# Side-chain recognition between a minibinder and an Asp23/Gls24 protein

The target is an Asp23/Gls24 family envelope stress response protein from Nitrospirales.

Target sequence: MTQSIAPLDERLIMDAVTMSVSRIPGVALLTGPKANLSTVGPGWRVWGIAVHREEGTLNLSIELAVTIDKDSSMPALSTRVRGMVRNEIQSLTPETVGWINIRIGDVHLTE

Starting minibinder: MKVEIEIDKEKGEARIVIEDIKGKEELEEAEEIVEEFEKTHIYKKIFELAKKYNLKLYYDLNEREERLESVFKLKKKEN

Here is the predicted structure of the unmutated complex.
Amino acid sequence: MTQSIAPLDERLIMDAVTMSVSRIPGVALLTGPKANLSTVGPGWRVWGIAVHREEGTLNLSIELAVTIDKDSSMPALSTRVRGMVRNEIQSLTPETVGWINIRIGDVHLTE
Amino acid sequence: MKVEIEIDKEKGEARIVIEDIKGKEELEEAEEIVEEFEKTHIYKKIFELAKKYNLKLYYDLNEREERLESVFKLKKKEN
Repeated sequence: MTQSIAPLDERLIMDAVTMSVSRIPGVALLTGPKANLSTVGPGWRVWGIAVHREEGTLNLSIELAVTIDKDSSMPALSTRVRGMVRNEIQSLTPETVGWINIRIGDVHLTE
Repeated sequence: MKVEIEIDKEKGEARIVIEDIKGKEELEEAEEIVEEFEKTHIYKKIFELAKKYNLKLYYDLNEREERLESVFKLKKKEN
């Protein structure tokens, strides 16, 4: 069973990533001037996410702001975001999801 | 699988580089290795240094080809 696979619409990718991130307390996408990345489409822009397609593989860069305490793990949060985003996107498309890279660019440490 | 740890005090970086990752199972193992190193006293010092010197803390987790890279960076705050 092989057919051409239509690329998942980038707006839907943005919604999937945003939803996945929103489910983790203390984690948000970087927004506005703090973000290095954005994705732009007709009449919309989402900060903190970039899509990179390469040889039929969908790759993502995601920039985060976090509010964490001393017992939190930035590596573990990043791995969790990678897994949740992969699962969400895989539920929407049979495309191959490749790498998902995370940058935490704003850290607020609480007690 | 090959694991390298680099600490560069002048750049304010603590880096774990895992190379020669073969397949999904080894990638998951690499992610676990990265998390285990954060539990050490070395990484607690990173937060202490950020606080002591009023530095901005960044973290990157990057995968490319057969490589996973986990990087903490401490930088002077920009106005």

Every structure and binding outcome described here comes from computation rather than experiment.

## 1. K51R, E63I, L68T

This variant is predicted to reduce binding sharply. On binder strand 3, E63 forms a salt bridge with target R82 and contacts target W99 and N101, whereas I63 only rests against R82. Losing the charge pair is a plausible cause, since binder R51 keeps the bridge to target E111 and binder L68 had little contact to lose.

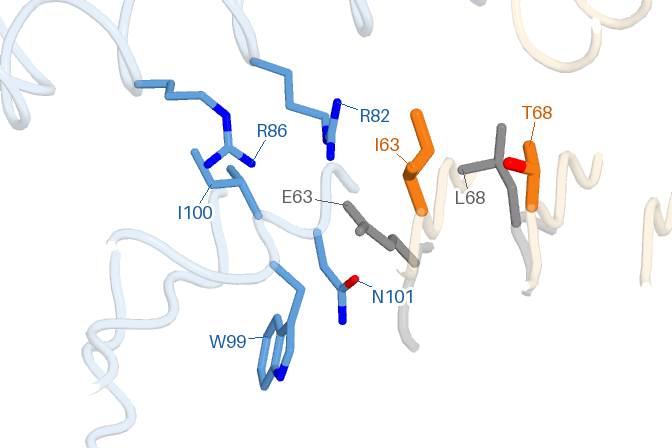
E63I and L68T near target R82, W99 and N101, with old side chains gray, new ones orange and target residues blue. In every panel, a dashed line is a polar contact in that particular model; the discussion ignores those that don't recur across predictions.

## 2. E38Q, N62Y

The predicted effect of these mutations on binding is neutral. On binder helix 1, Q38 keeps the hydrogen bond to target S73 but releases target M74 and P75. Binder Y62 lies against target N101 as the asparagine did. The starting design remains the parent.

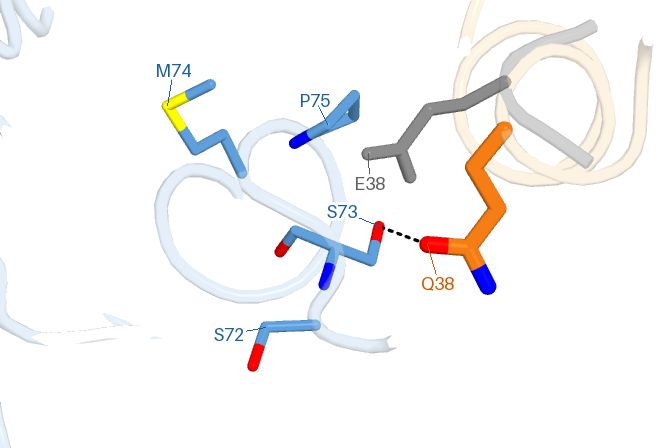
E38Q beside target S73, M74 and P75.

## 3. E35R, Y59L, L61T

As modelled, this variant is probably looser than the parent. Binder R35 and L59 keep their partners, while T61 trades packing against target S78 and R82 for hydrogen bonds. Binder F47 and F72 both leave target M74, suggesting that the new polar contacts fail to repay lost nonpolar burial.

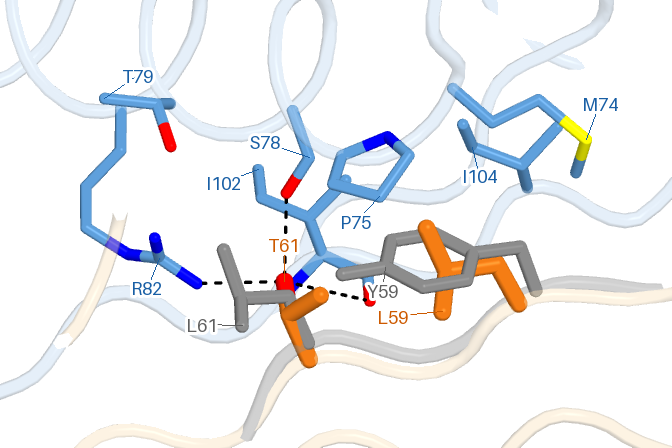
Y59L and L61T with target M74, S78, R82 and I104.

## 4. F47L, K75E

This pair is predicted to enhance binding. Binder F47 lay against target M74, which L47 only grazes, and binder position 75 makes no lasting contact. Hydrogen bonds appear from binder E35 to target T79 and from binder Y43 to the target S72 backbone. The smaller leucine may let helix 1 settle differently, though neither mutation is tested alone. Both are carried forward.

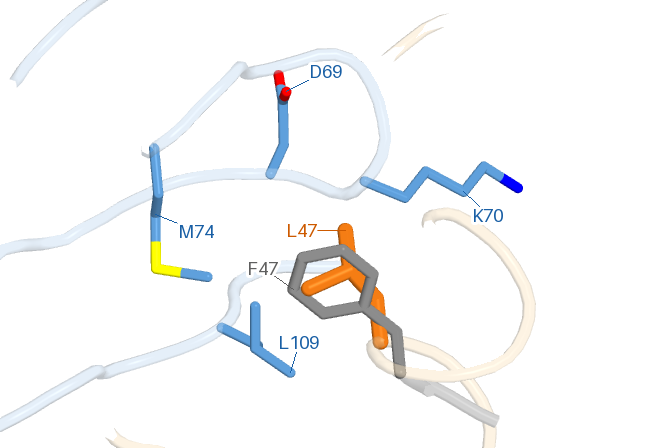
F47L near target D69, K70, M74 and L109.

## 5. E35A, Y43Q, Y59H

The computed effect on binding is detrimental. Binder A35 cannot hydrogen-bond to target T79, and the smaller ring of H59 no longer reaches target S78. Binder Q43 preserves the bonds to the target S72 and M74 backbone, so the other two mutations are likelier causes.

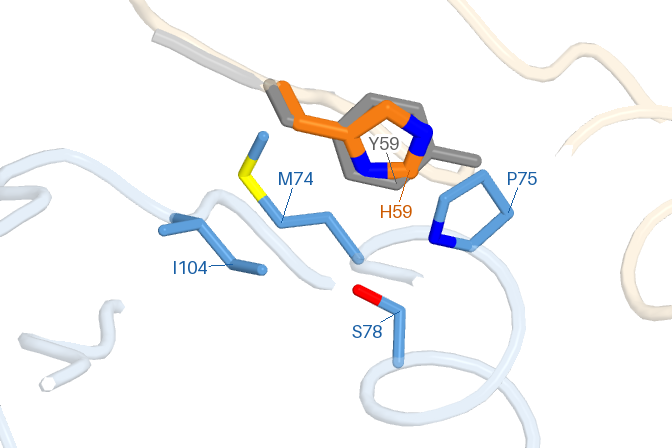
Y59H with target M74, P75, S78 and I104.

## 6. E35D, K39F

This variant is expected to bind more loosely than the parent. Binder D35 retains the contacts with target A76 and T79, and binder position 39 has no stable partner before or after. The contacts do not explain the decline.

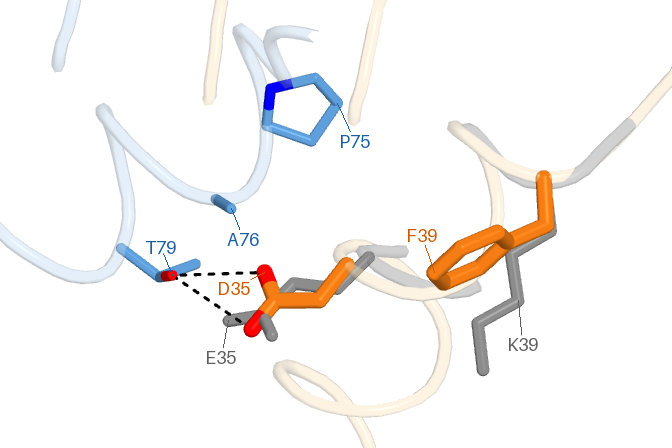
E35D and K39F with target P75, A76 and T79.

## 7. K51Y, D60E

The prediction for this pair is reduced binding. Binder Y51 gains packing against target L109, but on strand 3, E60 loses the salt bridge that aspartate made with target R103. The charge is unchanged, so the extra methylene may misplace the carboxylate.

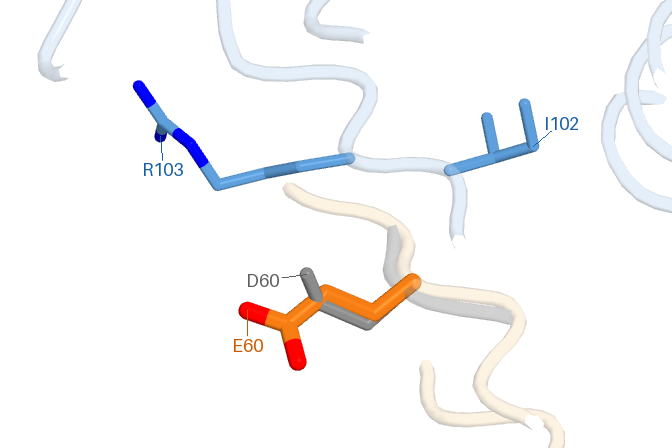
D60E beside target I102 and R103.

## 8. L47D, N62E, F72W

The modelled effect on binding is strongly detrimental. Binder E62 and W72 keep their partners, yet binder Y43 and L57 both lose hold of target M74. A carboxylate at binder position 47 or a bulkier ring at 72 could disturb the fit around this nonpolar methionine.

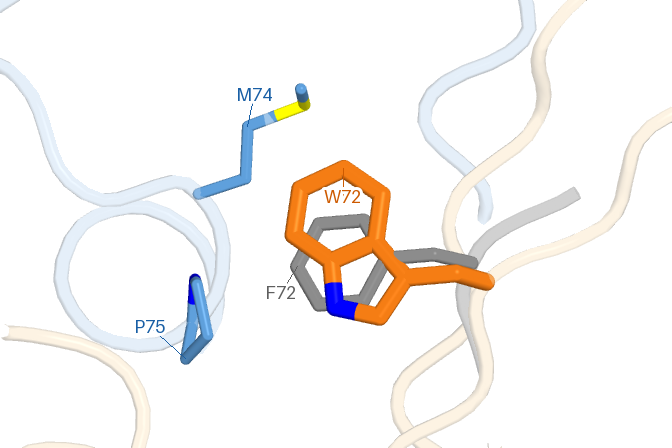
F72W against target M74 and P75.

## 9. E35I, Y59L

This variant is predicted to be far looser than the parent. Binder I35 gives up the hydrogen bond to target T79. Binder L59 keeps its backbone bond to target I104 but loses target S78, and binder Y43 releases the target backbone. Strand pairing apparently needs support from the surrounding side chains.

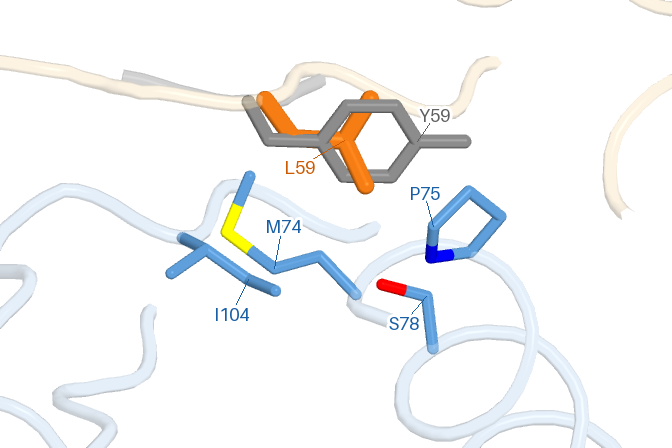
Y59L with target M74, P75, S78 and I104.

## 10. E38M, Y43Q, Y58I

Together, these mutations are predicted to enhance binding. Binder M38 exchanges a hydrogen bond with target S73 for packing against target P75, a nonpolar ring suited to methionine. Binder Q43 keeps its bonds to the target backbone and adds packing against M74, while binder I58 retains target R103 but leaves G105.

Elsewhere, binder K39 reaches target K70 and S73, and binder E63 gains a salt bridge to target R86. A closer fit along the target loop may explain the gain, but no single mutation can be credited. All three are carried forward.

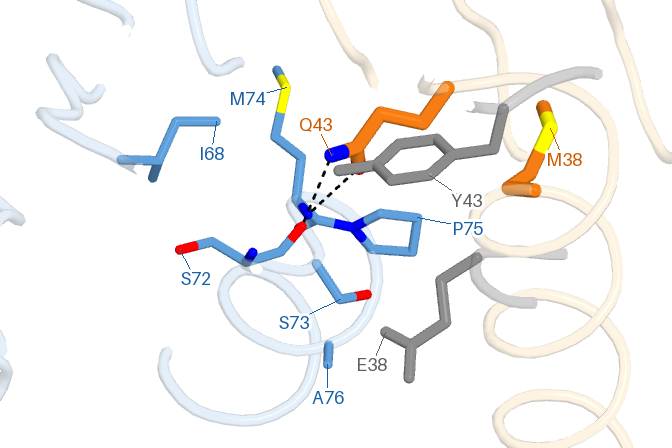
Y43Q and E38M with target S72, S73, M74 and P75.

## 11. Q43I, Y59Q, L61I

The predicted effect on binding is severely detrimental. The binder cannot be placed reliably, so its new contacts are unknown. In the parent, these positions grip target S72, M74, P75 and S78, among others, and changing them together may weaken both helix and strand anchors.

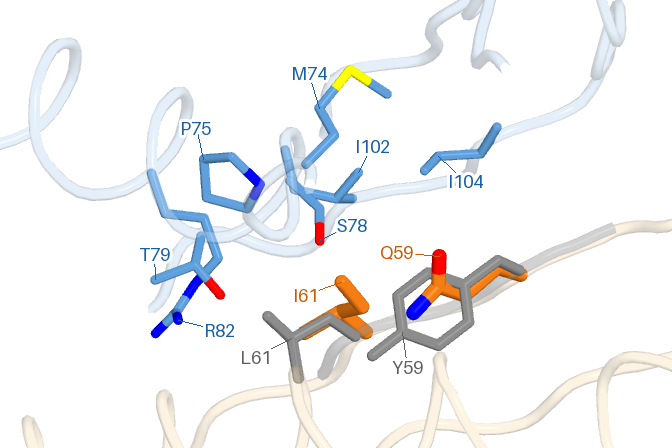
Y59Q and L61I with target M74, S78, I102 and I104.

## 12. E31L, L47S, L61Y

In predicted binding, this variant is probably indistinguishable from the parent. Binder L31 loses the salt bridge to target R82, while binder Y61 gains a hydrogen bond to that arginine, perhaps in compensation. Binder S47 stays at the margin of the interface. The parent is retained.

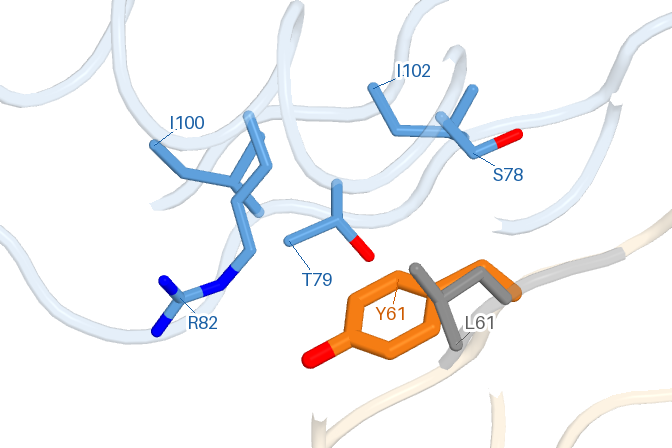
L61Y near target S78, T79, R82 and I102.

## 13. Q43W, I58Y, R64E

This combination is predicted to reduce binding greatly. Binder W43 still touches target M74 but loses glutamine's hydrogen bonds to the target S72 and M74 backbone. Binder Y58 shifts from target R103 to G105, and binder E64 stays against target W99. The bulky indole may fit poorly along the loop.

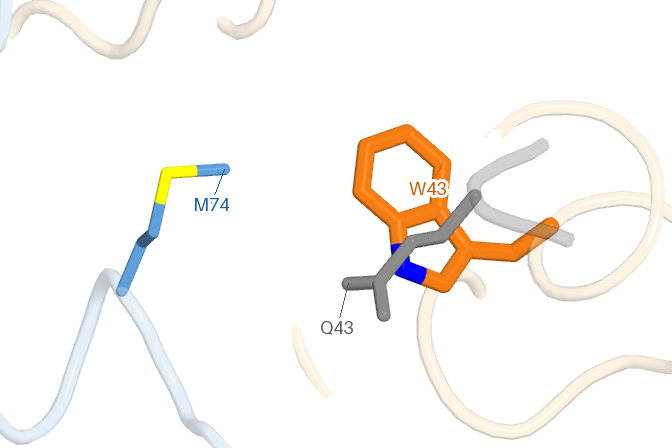
Q43W beside target M74, with the old binder laid onto the new pose.

## 14. E35L, Q43W

The computed effect on binding is strongly detrimental. Here binder W43 does bond to the target backbone, at K70 and S72, but again lacks the bond to M74. Binder K39 loses target K70 and S73, and binder L35 cannot bond to target T79. Either mutation could be responsible.

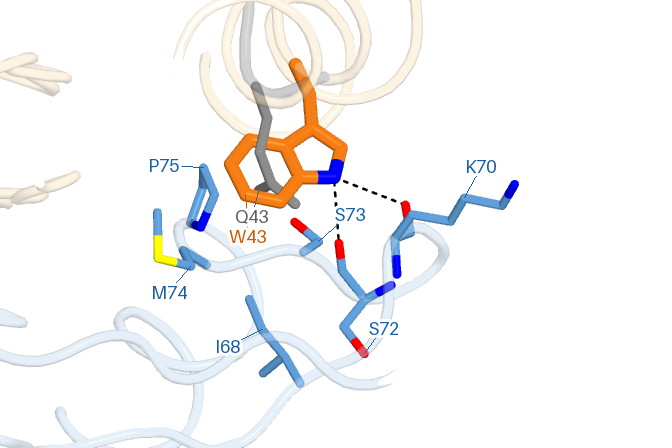
Q43W among target I68, K70, S72 and M74.

## 15. E31Y, L57F

As modelled, this variant is probably looser than the parent. Binder Y31 replaces the salt bridge to target R82 with a hydrogen bond, and binder F57 adds target V107. Variant 12 tolerated losing that bridge, so the cost may lie in accompanying shifts: binder K39 leaves target S73, and binder L61 leaves target R82.

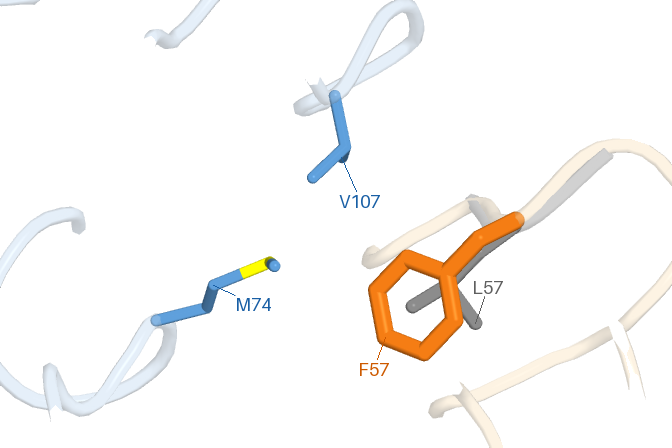
L57F with target M74 and V107.

## 16. D60W, L61I, F72L

The prediction for this variant is reduced binding. Binder W60 lies against target R103 but cannot pair with its charge. Binder I61 turns from the target helix to I102, and L72 on binder strand 4 merely brushes target M74. Both electrostatic and packing losses may contribute.

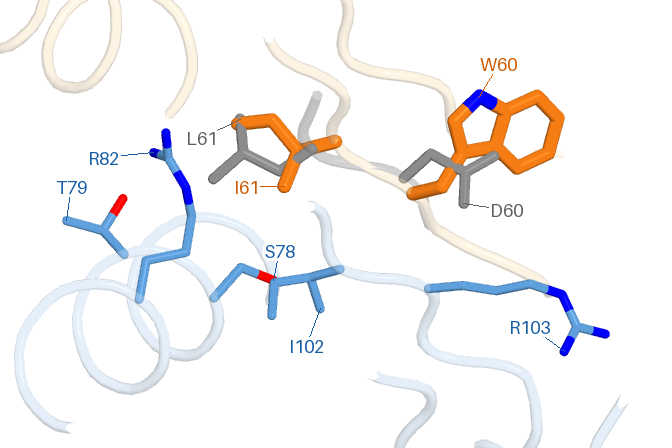
L61I and D60W with target S78, R82, I102 and R103.

## 17. Y59N, L61M, E63N

The expected effect on binding is detrimental. Binder N59 loses packing against target P75, S78 and I104, and binder M61 moves from target T79 and R82 toward P75. Uncharged binder N63 forfeits the bridges to target R82 and R86. The strand's backbone bonds survive, which points to side-chain losses as the cause.

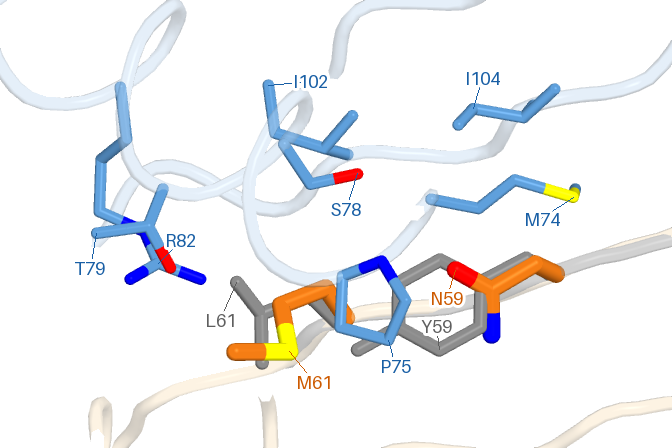
L61M and Y59N with target M74, P75, S78 and R82.

## 18. L61W, L68D, F72I

This variant is predicted to be much looser than the parent. Binder D68 gains a salt bridge to target R82, and binder W61 still meets target S78 and R82. However, binder I72 loses target M74 and P75, and binder Y59 leaves target S78. The added charge pair apparently cannot offset the lost packing.

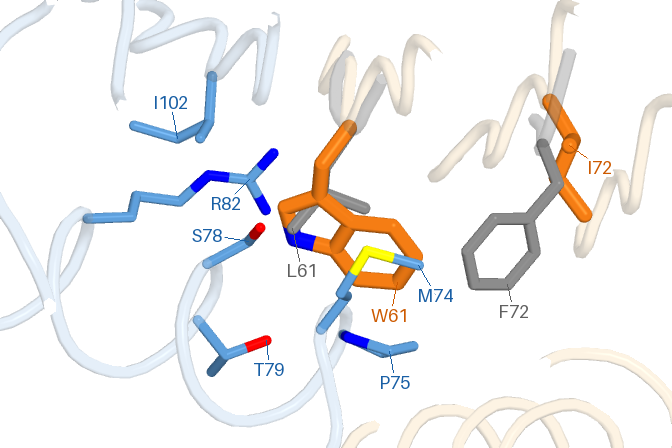
L61W and F72I with target M74, P75, S78 and R82.

## The resulting design

The best design is variant 10, which carries E38M, Y43Q, F47L, Y58I and K75E. It is predicted to bind far better than the starting design, with a confidently modelled interface.

Final sequence: MKVEIEIDKEKGEARIVIEDIKGKEELEEAEEIVEEFMKTHIQKKILELAKKYNLKLIYDLNEREERLESVFKLEKKEN

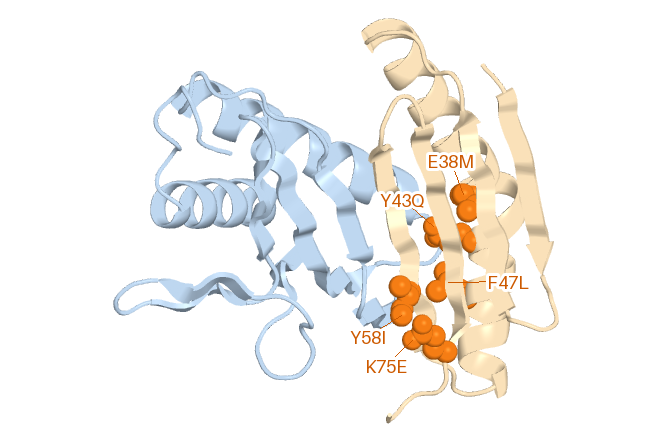
The final complex, with the target pale blue, the binder pale orange and side chains that differ from the start as orange spheres.

## What this target wants from a binder

Because mutations came in groups, the preferences of single positions are inferences. The predictions favor a binder strand whose backbone pairs with target I102 and I104, reinforced by well-fitted side chains. Binder Y59 and F72 supply aromatic cover for target M74 and P75, and binder L61 lies against the target helix, with tyrosine tolerated there in one combination. Acidic residues suit the target's arginines: binder D60 for R103, and binder E63 for R82 and R86.

On binder helix 1, the predictions favor E35 bonding to target T79, nonpolar M38 against target P75 and Q43 bonding to the target backbone, alongside leucine at binder position 47.

They disfavor combinations that replace binder E35, Y59, D60, E63 or F72, even conservatively, or that put tryptophan or isoleucine at binder position 43 or aspartate at 47. New contacts are best sought while preserving the packing around target M74 and P75.